# Fitting a nanobody to a Rahnella phage tail termination protein

How do you grip a surface where exposed aromatic rings sit among acidic loops? Rings favor shelter from water, while charges are costly to bury. That is the problem posed by our site on the phage tail termination protein from Rahnella.

Here is the target: MTPSMHERFKQWITESGLIAGYKLQMYQWRQLTADKGTQRYAVIQPNGGTPVRNDLGSEFYILLMIVAGQNDVEQPALDAQAIINFTQANPFDDCLGYIENMDATPTPVFTEENRMVLRLQFRIVYGE

And here is our starting nanobody: QVQLQESGGGLVQAGGSLRLSCTYSGQGLSIKIAGWFRQAPGKERETVATIFWNNSMTQYADAVKGRFTISRDNAKDTVYLEMNSLKPEDTAVYYCASLSRRSGGSFRANWGQGTQVTVSS

The predicted pose of the binder on its target:
Amino acid sequence: MTPSMHERFKQWITESGLIAGYKLQMYQWRQLTADKGTQRYAVIQPNGGTPVRNDLGSEFYILLMIVAGQNDVEQPALDAQAIINFTQANPFDDCLGYIENMDATPTPVFTEENRMVLRLQFRIVYGE
Amino acid sequence: QVQLQESGGGLVQAGGSLRLSCTYSGQGLSIKIAGWFRQAPGKERETVATIFWNNSMTQYADAVKGRFTISRDNAKDTVYLEMNSLKPEDTAVYYCASLSRRSGGSFRANWGQGTQVTVSS
Repeated sequence: MTPSMHERFKQWITESGLIAGYKLQMYQWRQLTADKGTQRYAVIQPNGGTPVRNDLGSEFYILLMIVAGQNDVEQPALDAQAIINFTQANPFDDCLGYIENMDATPTPVFTEENRMVLRLQFRIVYGE
Repeated sequence: QVQLQESGGGLVQAGGSLRLSCTYSGQGLSIKIAGWFRQAPGKERETVATIFWNNSMTQYADAVKGRFTISRDNAKDTVYLEMNSLKPEDTAVYYCASLSRRSGGSFRANWGQGTQVTVSS
């Protein structure tokens, strides 16, 4: 069974080591019951795509949400930038195909509990 | 296996122009995307320009838009980077790279060895 694109992205980002201190979740952010406000999360969400085309292959969009702990800003912002830089240095991957980050610098938003959320959008092109 | 050979690097004064070439050789793989990348001393490698083999769609880093042009010549299996209005901050080792489709649907990423571009003021 061929893994879905968001499962391939999960493997790719996990192998990068750049989210090692983050709780990885798929599809939606869910605060863990044991989280007292300091847990960091990385949430992988499919964000659309196009059907397979001739030699170009399918386009898929992935959203990676970095959800910081309460009052936790600087390190998660640095980690998000490191992920962007990693993508630019490694845009060709044997499993994913071509990957690019769609945003130069994400605009932070904050939850009511003062958790910073950074949204990184990626475009992935692969062949059939 | 596809092999890539860069050429055309060198020393040029600010405001000058250079044309980099990347010639692909080898058998058994179909190139789908190619690109030029650069790494300046003390910095991480970054994308400069990409070109899709099928439709010649191009993409450029913001820092080079309007100054650099990526193009290809299918007859010569060659990808070019025309660099105009060069600035000292364009100084870097420039790498050619490709993403080829293998039989069975997987990809193979291939990188050249790099060519130095030095822009003096």

Every structure and outcome here is computed, and none has been confirmed by experiment. Numbering is sequential along each chain, with no antibody scheme applied. In each trial, a script makes substitutions in the best design so far, which we call the template.

At the start, the binder's I33, F37, A97, L99 and A109 surround target F92. Its CDR2 loop lies across target L56 and Y98, and CDR3 reaches toward the target's C terminus.

## The aromatic patch and its borders

Trial 1 is N54→S + L99→W. In CDR2, N54 rests against target D55; in CDR3, L99 covers target F92, G97 and Y98. The model suggests that the pair raises affinity, and it becomes the template. The binder shifts: W99 lies on target F92 and G97, S54 grazes target L56, and K32 gains a hydrogen bond to the backbone of target Y126. The new seating may explain the gain, but we cannot credit either substitution alone.

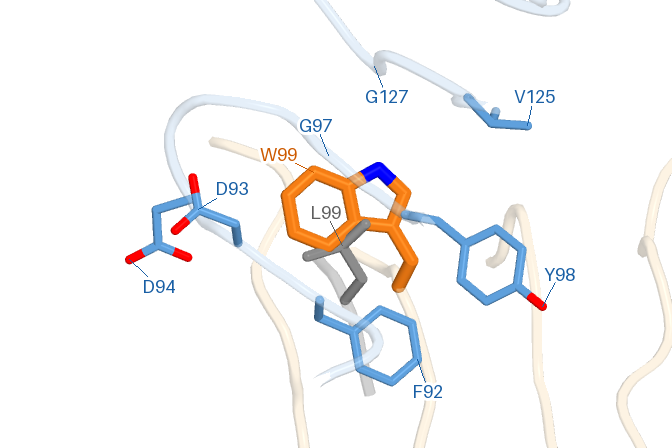
L99→W near target F92, G97 and Y98, with the old side chain gray, the new one orange and target residues blue. Throughout, dashed lines are the polar contacts of just the one model drawn; some don't hold up in repeat predictions, and the text doesn't count them.

Trial 2 is K32→F + M57→E. K32, in CDR1, holds that backbone bond, and M57, in CDR2, brushes target R123. Computationally, this variant binds comparably to the template, which stays. F32 lies against target D55, L56, G57 and G127. E57 forms a salt bridge with target R123 but also approaches target E59, so attraction and repulsion may cancel.

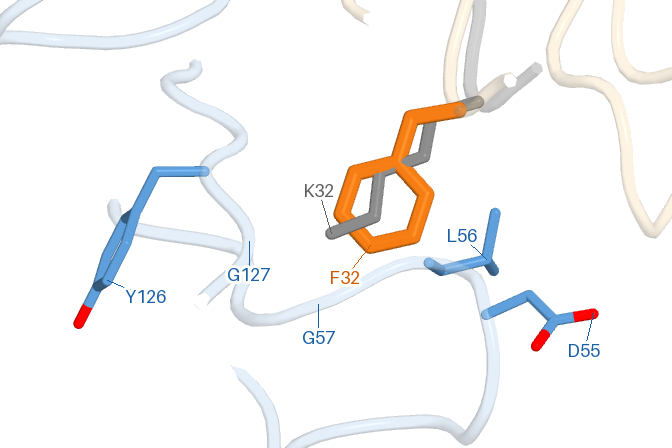
K32→F beside target D55, L56, G57 and G127.

Trial 3, K32→F + A34→M, again replaces the lysine bonded to target Y126, along with a CDR1 alanine that has no steady target contact. The pair makes for a far worse predicted binder, and no reliable complex emerges. Since F32 is tolerated in trial 2, suspicion falls on methionine, which may crowd the nanobody's own core.

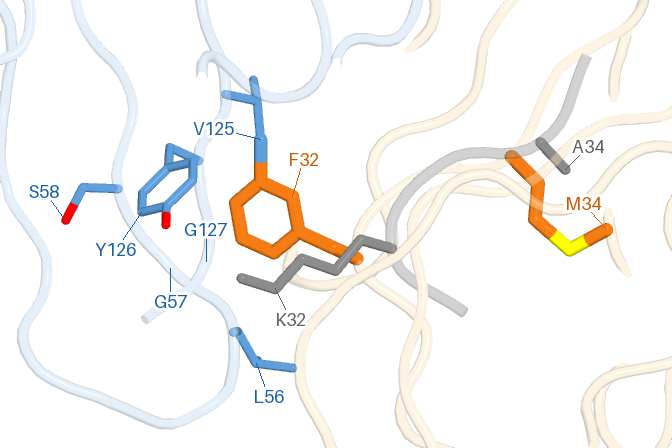
K32→F + A34→M, with target L56, V125 and Y126.

Trial 4 is T50→L + W99→Y. T50, in CDR2, touches target Y98, while W99 covers target F92 and G97. The model suggests that affinity falls. L50 keeps its partner, and Y99 adds a hydrogen bond to the backbone of target G127. However, K32 loses its backbone bond and binder F52 leaves target V125, so local gains may come at the neighbors' expense.

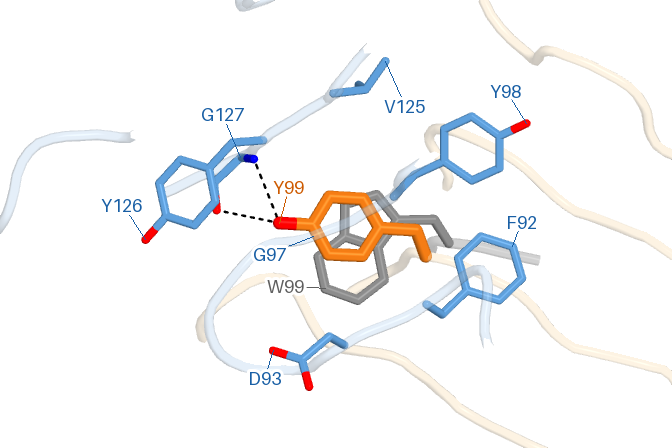
W99→Y among target F92, G97, Y126 and G127.

Trial 5, S56→G + M57→E, stays within CDR2, where S56 has no lasting contact and M57 only skims target R123. Computationally, this binder compares favorably with the template and replaces it. E57 again pairs with target R123, now without the close approach to target E59. G56 has no steady partner, but its flexibility may help position the salt bridge.

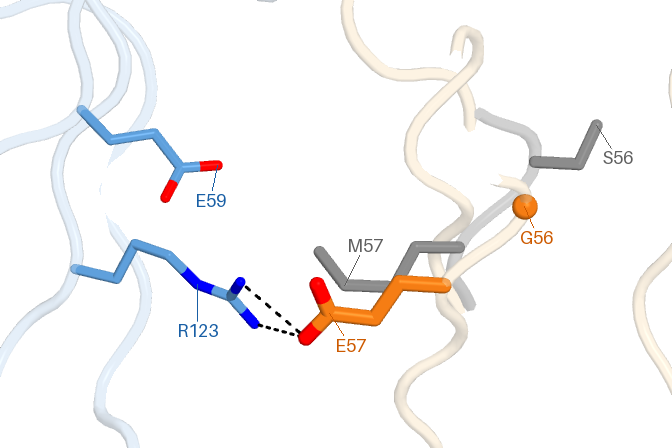
S56→G + M57→E, with target E59 and R123.

Trial 6 is K32→F + W99→L. By now K32 only grazes the target around L56 and Y126, while W99 sits on target F92, G97 and Y98. The pair makes for a far better predicted binder, and we carry both forward. The binder resettles, with F32 on target V125 and G127, and L99 on target F92 and G97. Binder I33 and T50 also close in on target F92. Plausibly, the smaller leucine makes room while phenylalanine supplies a nonpolar contact alongside.

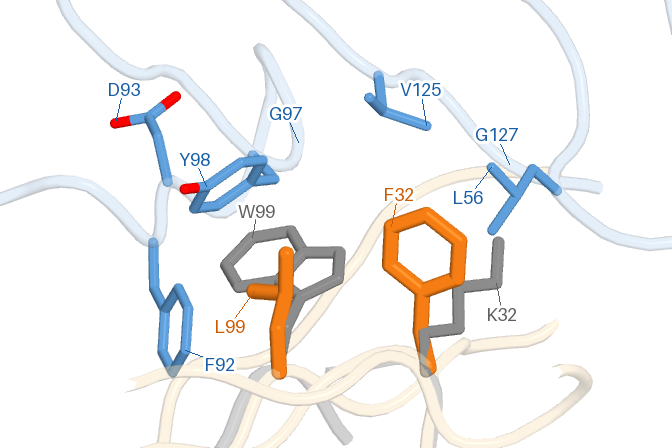
K32→F + W99→L near target F92, V125 and G127, with the old binder laid onto the new pose.

## CDR3 and the loop around target D94

Trial 7 is G35→D + G105→I. G35, in CDR1, is just within reach of target F92, and G105, in CDR3, hydrogen-bonds through its backbone to target Y126. The model suggests far lower affinity and cannot place the binder with confidence. A charge beside the aromatic ring could be responsible, as could a branched side chain in a loop that needs glycine's freedom.

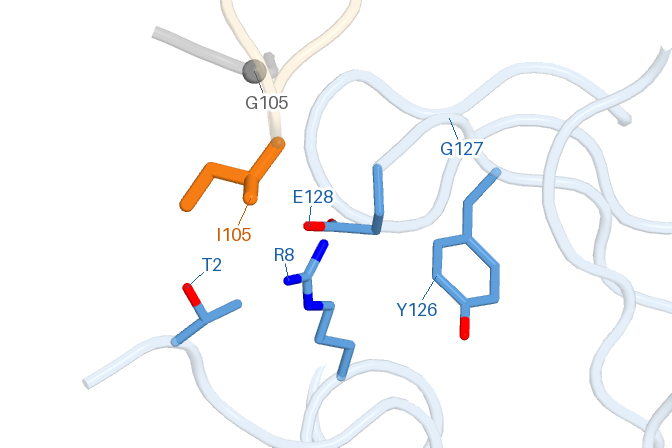
G105→I, with target Y126, G127 and E128.

Trial 8 is G35→W + F107→Y. G35 skims target F92; F107, in CDR3, lies on target D94, G97 and Y126 and shares a backbone-to-backbone hydrogen bond with that aspartate. Computationally, the variant binds far less well than the template. Y107 preserves those contacts, and W35 reaches target P91, F92 and Y98, but binder I33 and F37 lose target F92. The bulky tryptophan probably displaces them.

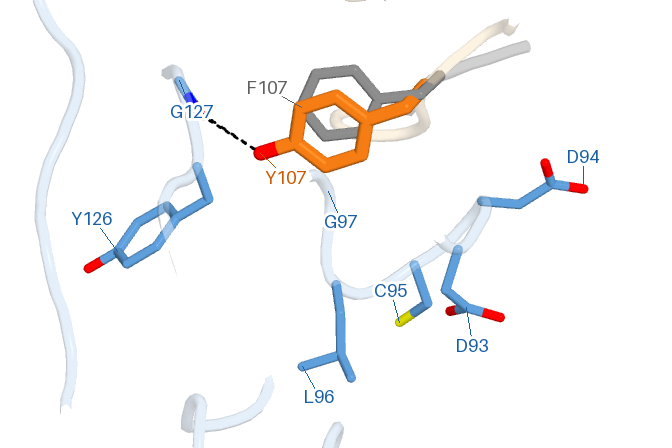
F107→Y beside target D94, L96, G97 and Y126.

Trial 9 is S98→Y + A109→S, both in CDR3. S98 lightly touches target F92, and the backbone of A109 bonds to target D94. Predicted binding is essentially unchanged, so the template stays. S109 adds a hydrogen bond to target D94, perhaps merely replacing one to water, and the new tyrosine still hardly meets the target.

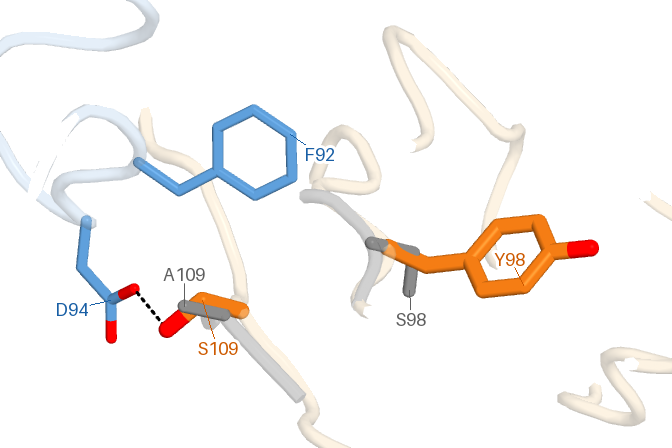
S98→Y + A109→S, with target F92 and D94.

Trial 10 is F107→H + R108→Q. F107 rests on target D94, G97 and Y126, while its neighbor R108 just brushes the aspartate. The model suggests that affinity stays about where it is, and neither substitution is kept. H107 retains the packing and backbone bond and adds hydrogen bonds; Q108 remains peripheral. A polar ring can apparently do this job too.

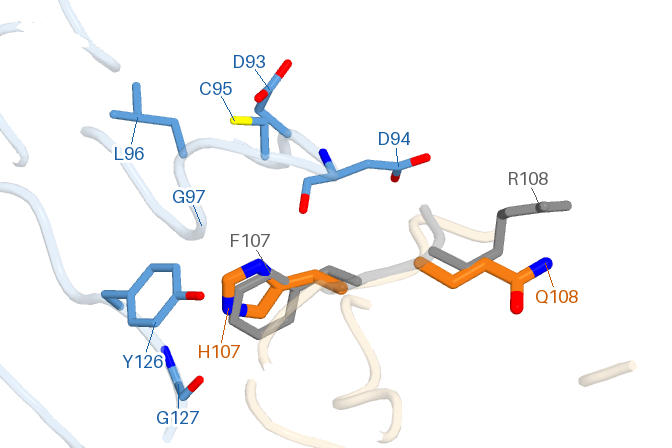
F107→H + R108→Q near target D94, G97, Y126 and G127.

## Around target L56 and the C-terminal strand

Trial 11 is N55→D + R108→F. N55, in CDR2, leans on target L56, and R108 grazes target D94. The pair makes for a far worse predicted binder. The new aspartate nearly loses target L56, F108 stays marginal, and binder F107 lets go of target D94 and G97. Adding a negative charge while removing a positive one probably suits this acidic surface poorly.

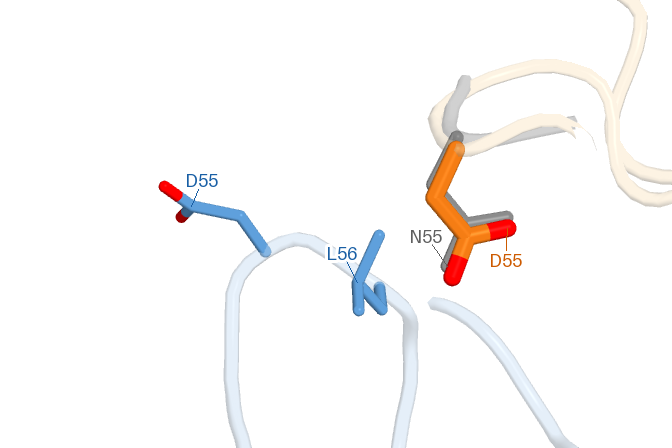
The binder's N55→D beside target D55 and L56.

Trial 12 is F32→G + S54→G. F32 covers target V125 and G127, and S54 hydrogen-bonds to the backbone of target D55. The model suggests a large drop in affinity. G32 has no steady contact, and G54 only brushes target D55. Lost packing, a lost hydrogen bond and floppier loops could all contribute.

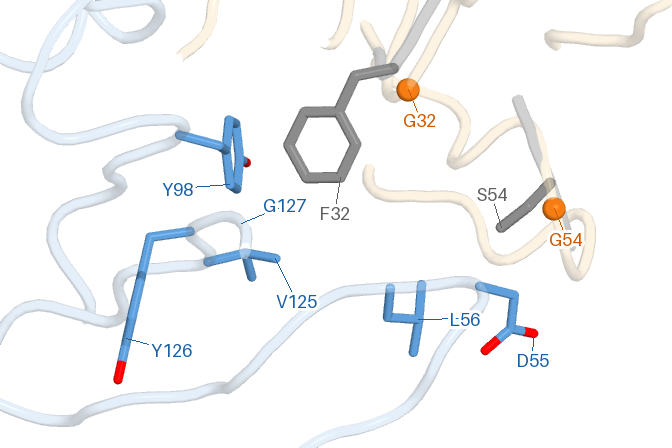
F32→G + S54→G, with target D55, V125 and G127.

Trial 13 is L99→Y + G105→V. L99 sits on target F92 and G97, and the G105 backbone bonds to target Y126. Computationally, this binder compares unfavorably with the template. Y99 reaches the backbone of target G127, as in trial 4, but V105 loses contact. The binder shifts, and its framework residues R45 and T47 give up contacts with target A89 and Q88. Again, an added hydrogen bond seems not to repay disruption elsewhere.

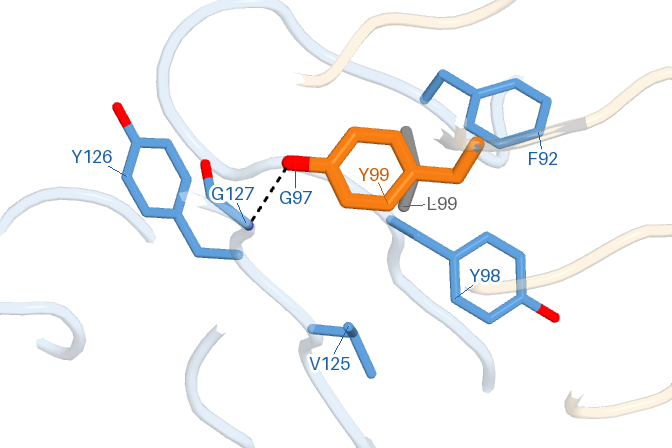
L99→Y near target F92, Y126 and G127, with the old binder laid onto the new pose.

Trial 14 is L99→F + F107→M. Both old residues touch target G97, with L99 also on target F92 and F107 on target D94 and Y126. The result is a far worse predicted binder. F99 keeps leucine's partners, but M107 rests only on target G127, and its backbone bond is gone. A flexible chain may be unable to brace CDR3 as a flat ring does, though added bulk at position 99 could also matter.

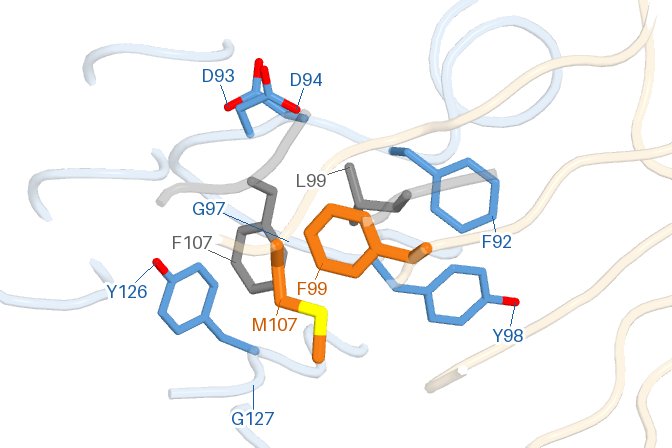
L99→F + F107→M among target F92, D94, G97 and Y126.

Trial 15 is I33→V + F52→L. I33, in CDR1, contacts target F92 and Y98; F52, in CDR2, spans target L56, Y98 and V125. The model suggests that the pair lowers affinity. V33 keeps both partners, whereas L52 merely skims target Y98 and R123. Losing the ring's broad coverage is the likelier cause.

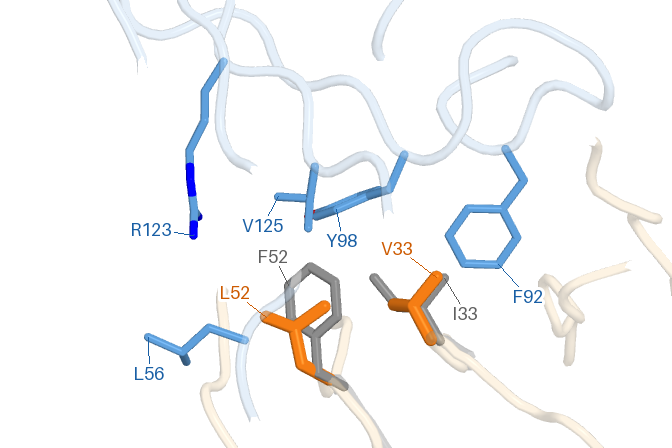
I33→V + F52→L, with target L56, F92, Y98 and V125.

Trial 16 is F32→Y + N55→D. F32 lies on target V125 and G127, and N55 on target L56. Computationally, the variant binds far less well than the template. Y32 bonds to the backbone of target G57 but leaves target G127, while the new aspartate still touches target L56. The cost might lie in stripping water from the hydroxyl, or in placing an acid near target D55.

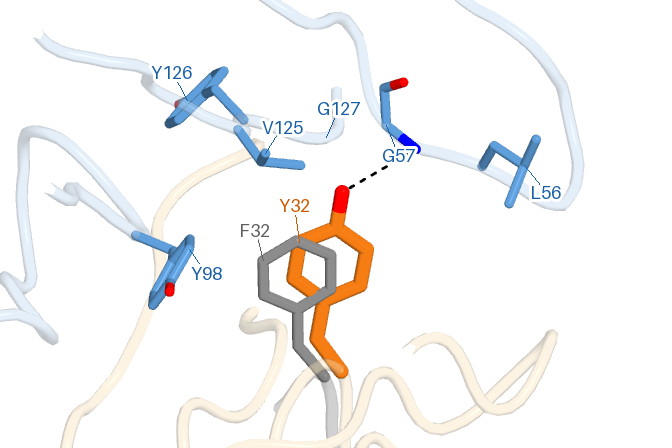
F32→Y beside target G57, V125 and G127.

Trial 17, F32→Y + N55→S, changes the same contacts with target V125, G127 and L56, without adding charge. This too makes for a far worse predicted binder. Y32 keeps phenylalanine's partners and bonds to the backbone of target L56, S55 moves to target D55, and binder F107 loses its backbone bond. Charge alone therefore cannot explain both trials. The hydroxyl or the missing asparagine may matter, and the contacts do not settle which.

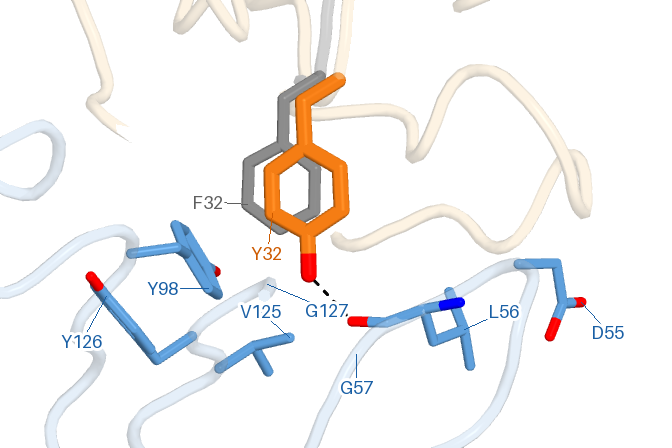
F32→Y with target D55, L56, V125 and G127.

## The interface as a whole

The best design overall is the template from trial 6, predicted to bind far better than the start. It carries K32→F + N54→S + S56→G + M57→E, with position 99 back at leucine.

Its sequence is: QVQLQESGGGLVQAGGSLRLSCTYSGQGLSIFIAGWFRQAPGKERETVATIFWSNGETQYADAVKGRFTISRDNAKDTVYLEMNSLKPEDTAVYYCASLSRRSGGSFRANWGQGTQVTVSS

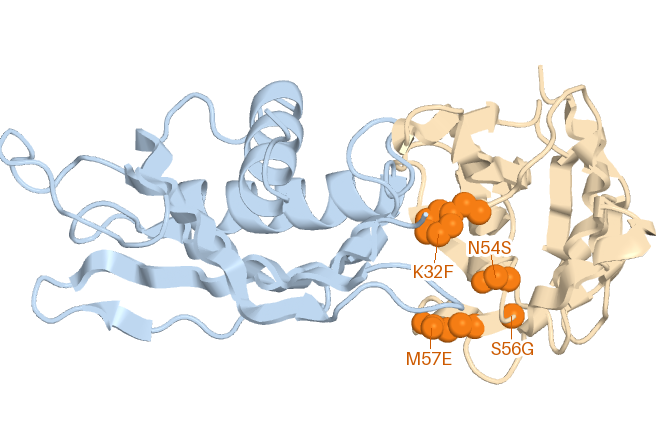
The final complex, with the target pale blue, the binder pale orange and side chains that differ from the start as orange spheres.

So what does this target want? The predictions favor a snug, largely nonpolar cradle for target F92, built from binder I33, F37, T50, A97 and L99, with glycine at 35 leaving room. They favor phenylalanines at binder positions 32 and 52 against target V125, and a ring at 107 against target D94, G97 and Y126, where histidine also appears acceptable.

Around that core, the favored design uses polar contacts. Binder E57 pairs with target R123, S54 bonds to the backbone of target D55, and N55 rests on target L56. Framework R45 and T47 hold the backbone of the target's helix, while the CDR3 backbone bonds to target D94 and Y126.

Because substitutions come in pairs, the warnings are inferences. The predictions argue against bulk at binder positions 34, 35 and 105, acids at 35 and 55, tyrosine at 32 or 99, and removal of the rings at 32, 52 and 107. Above all, they favor side chains that fit without dislodging their neighbors, since an extra hydrogen bond repeatedly comes with no gain in predicted binding.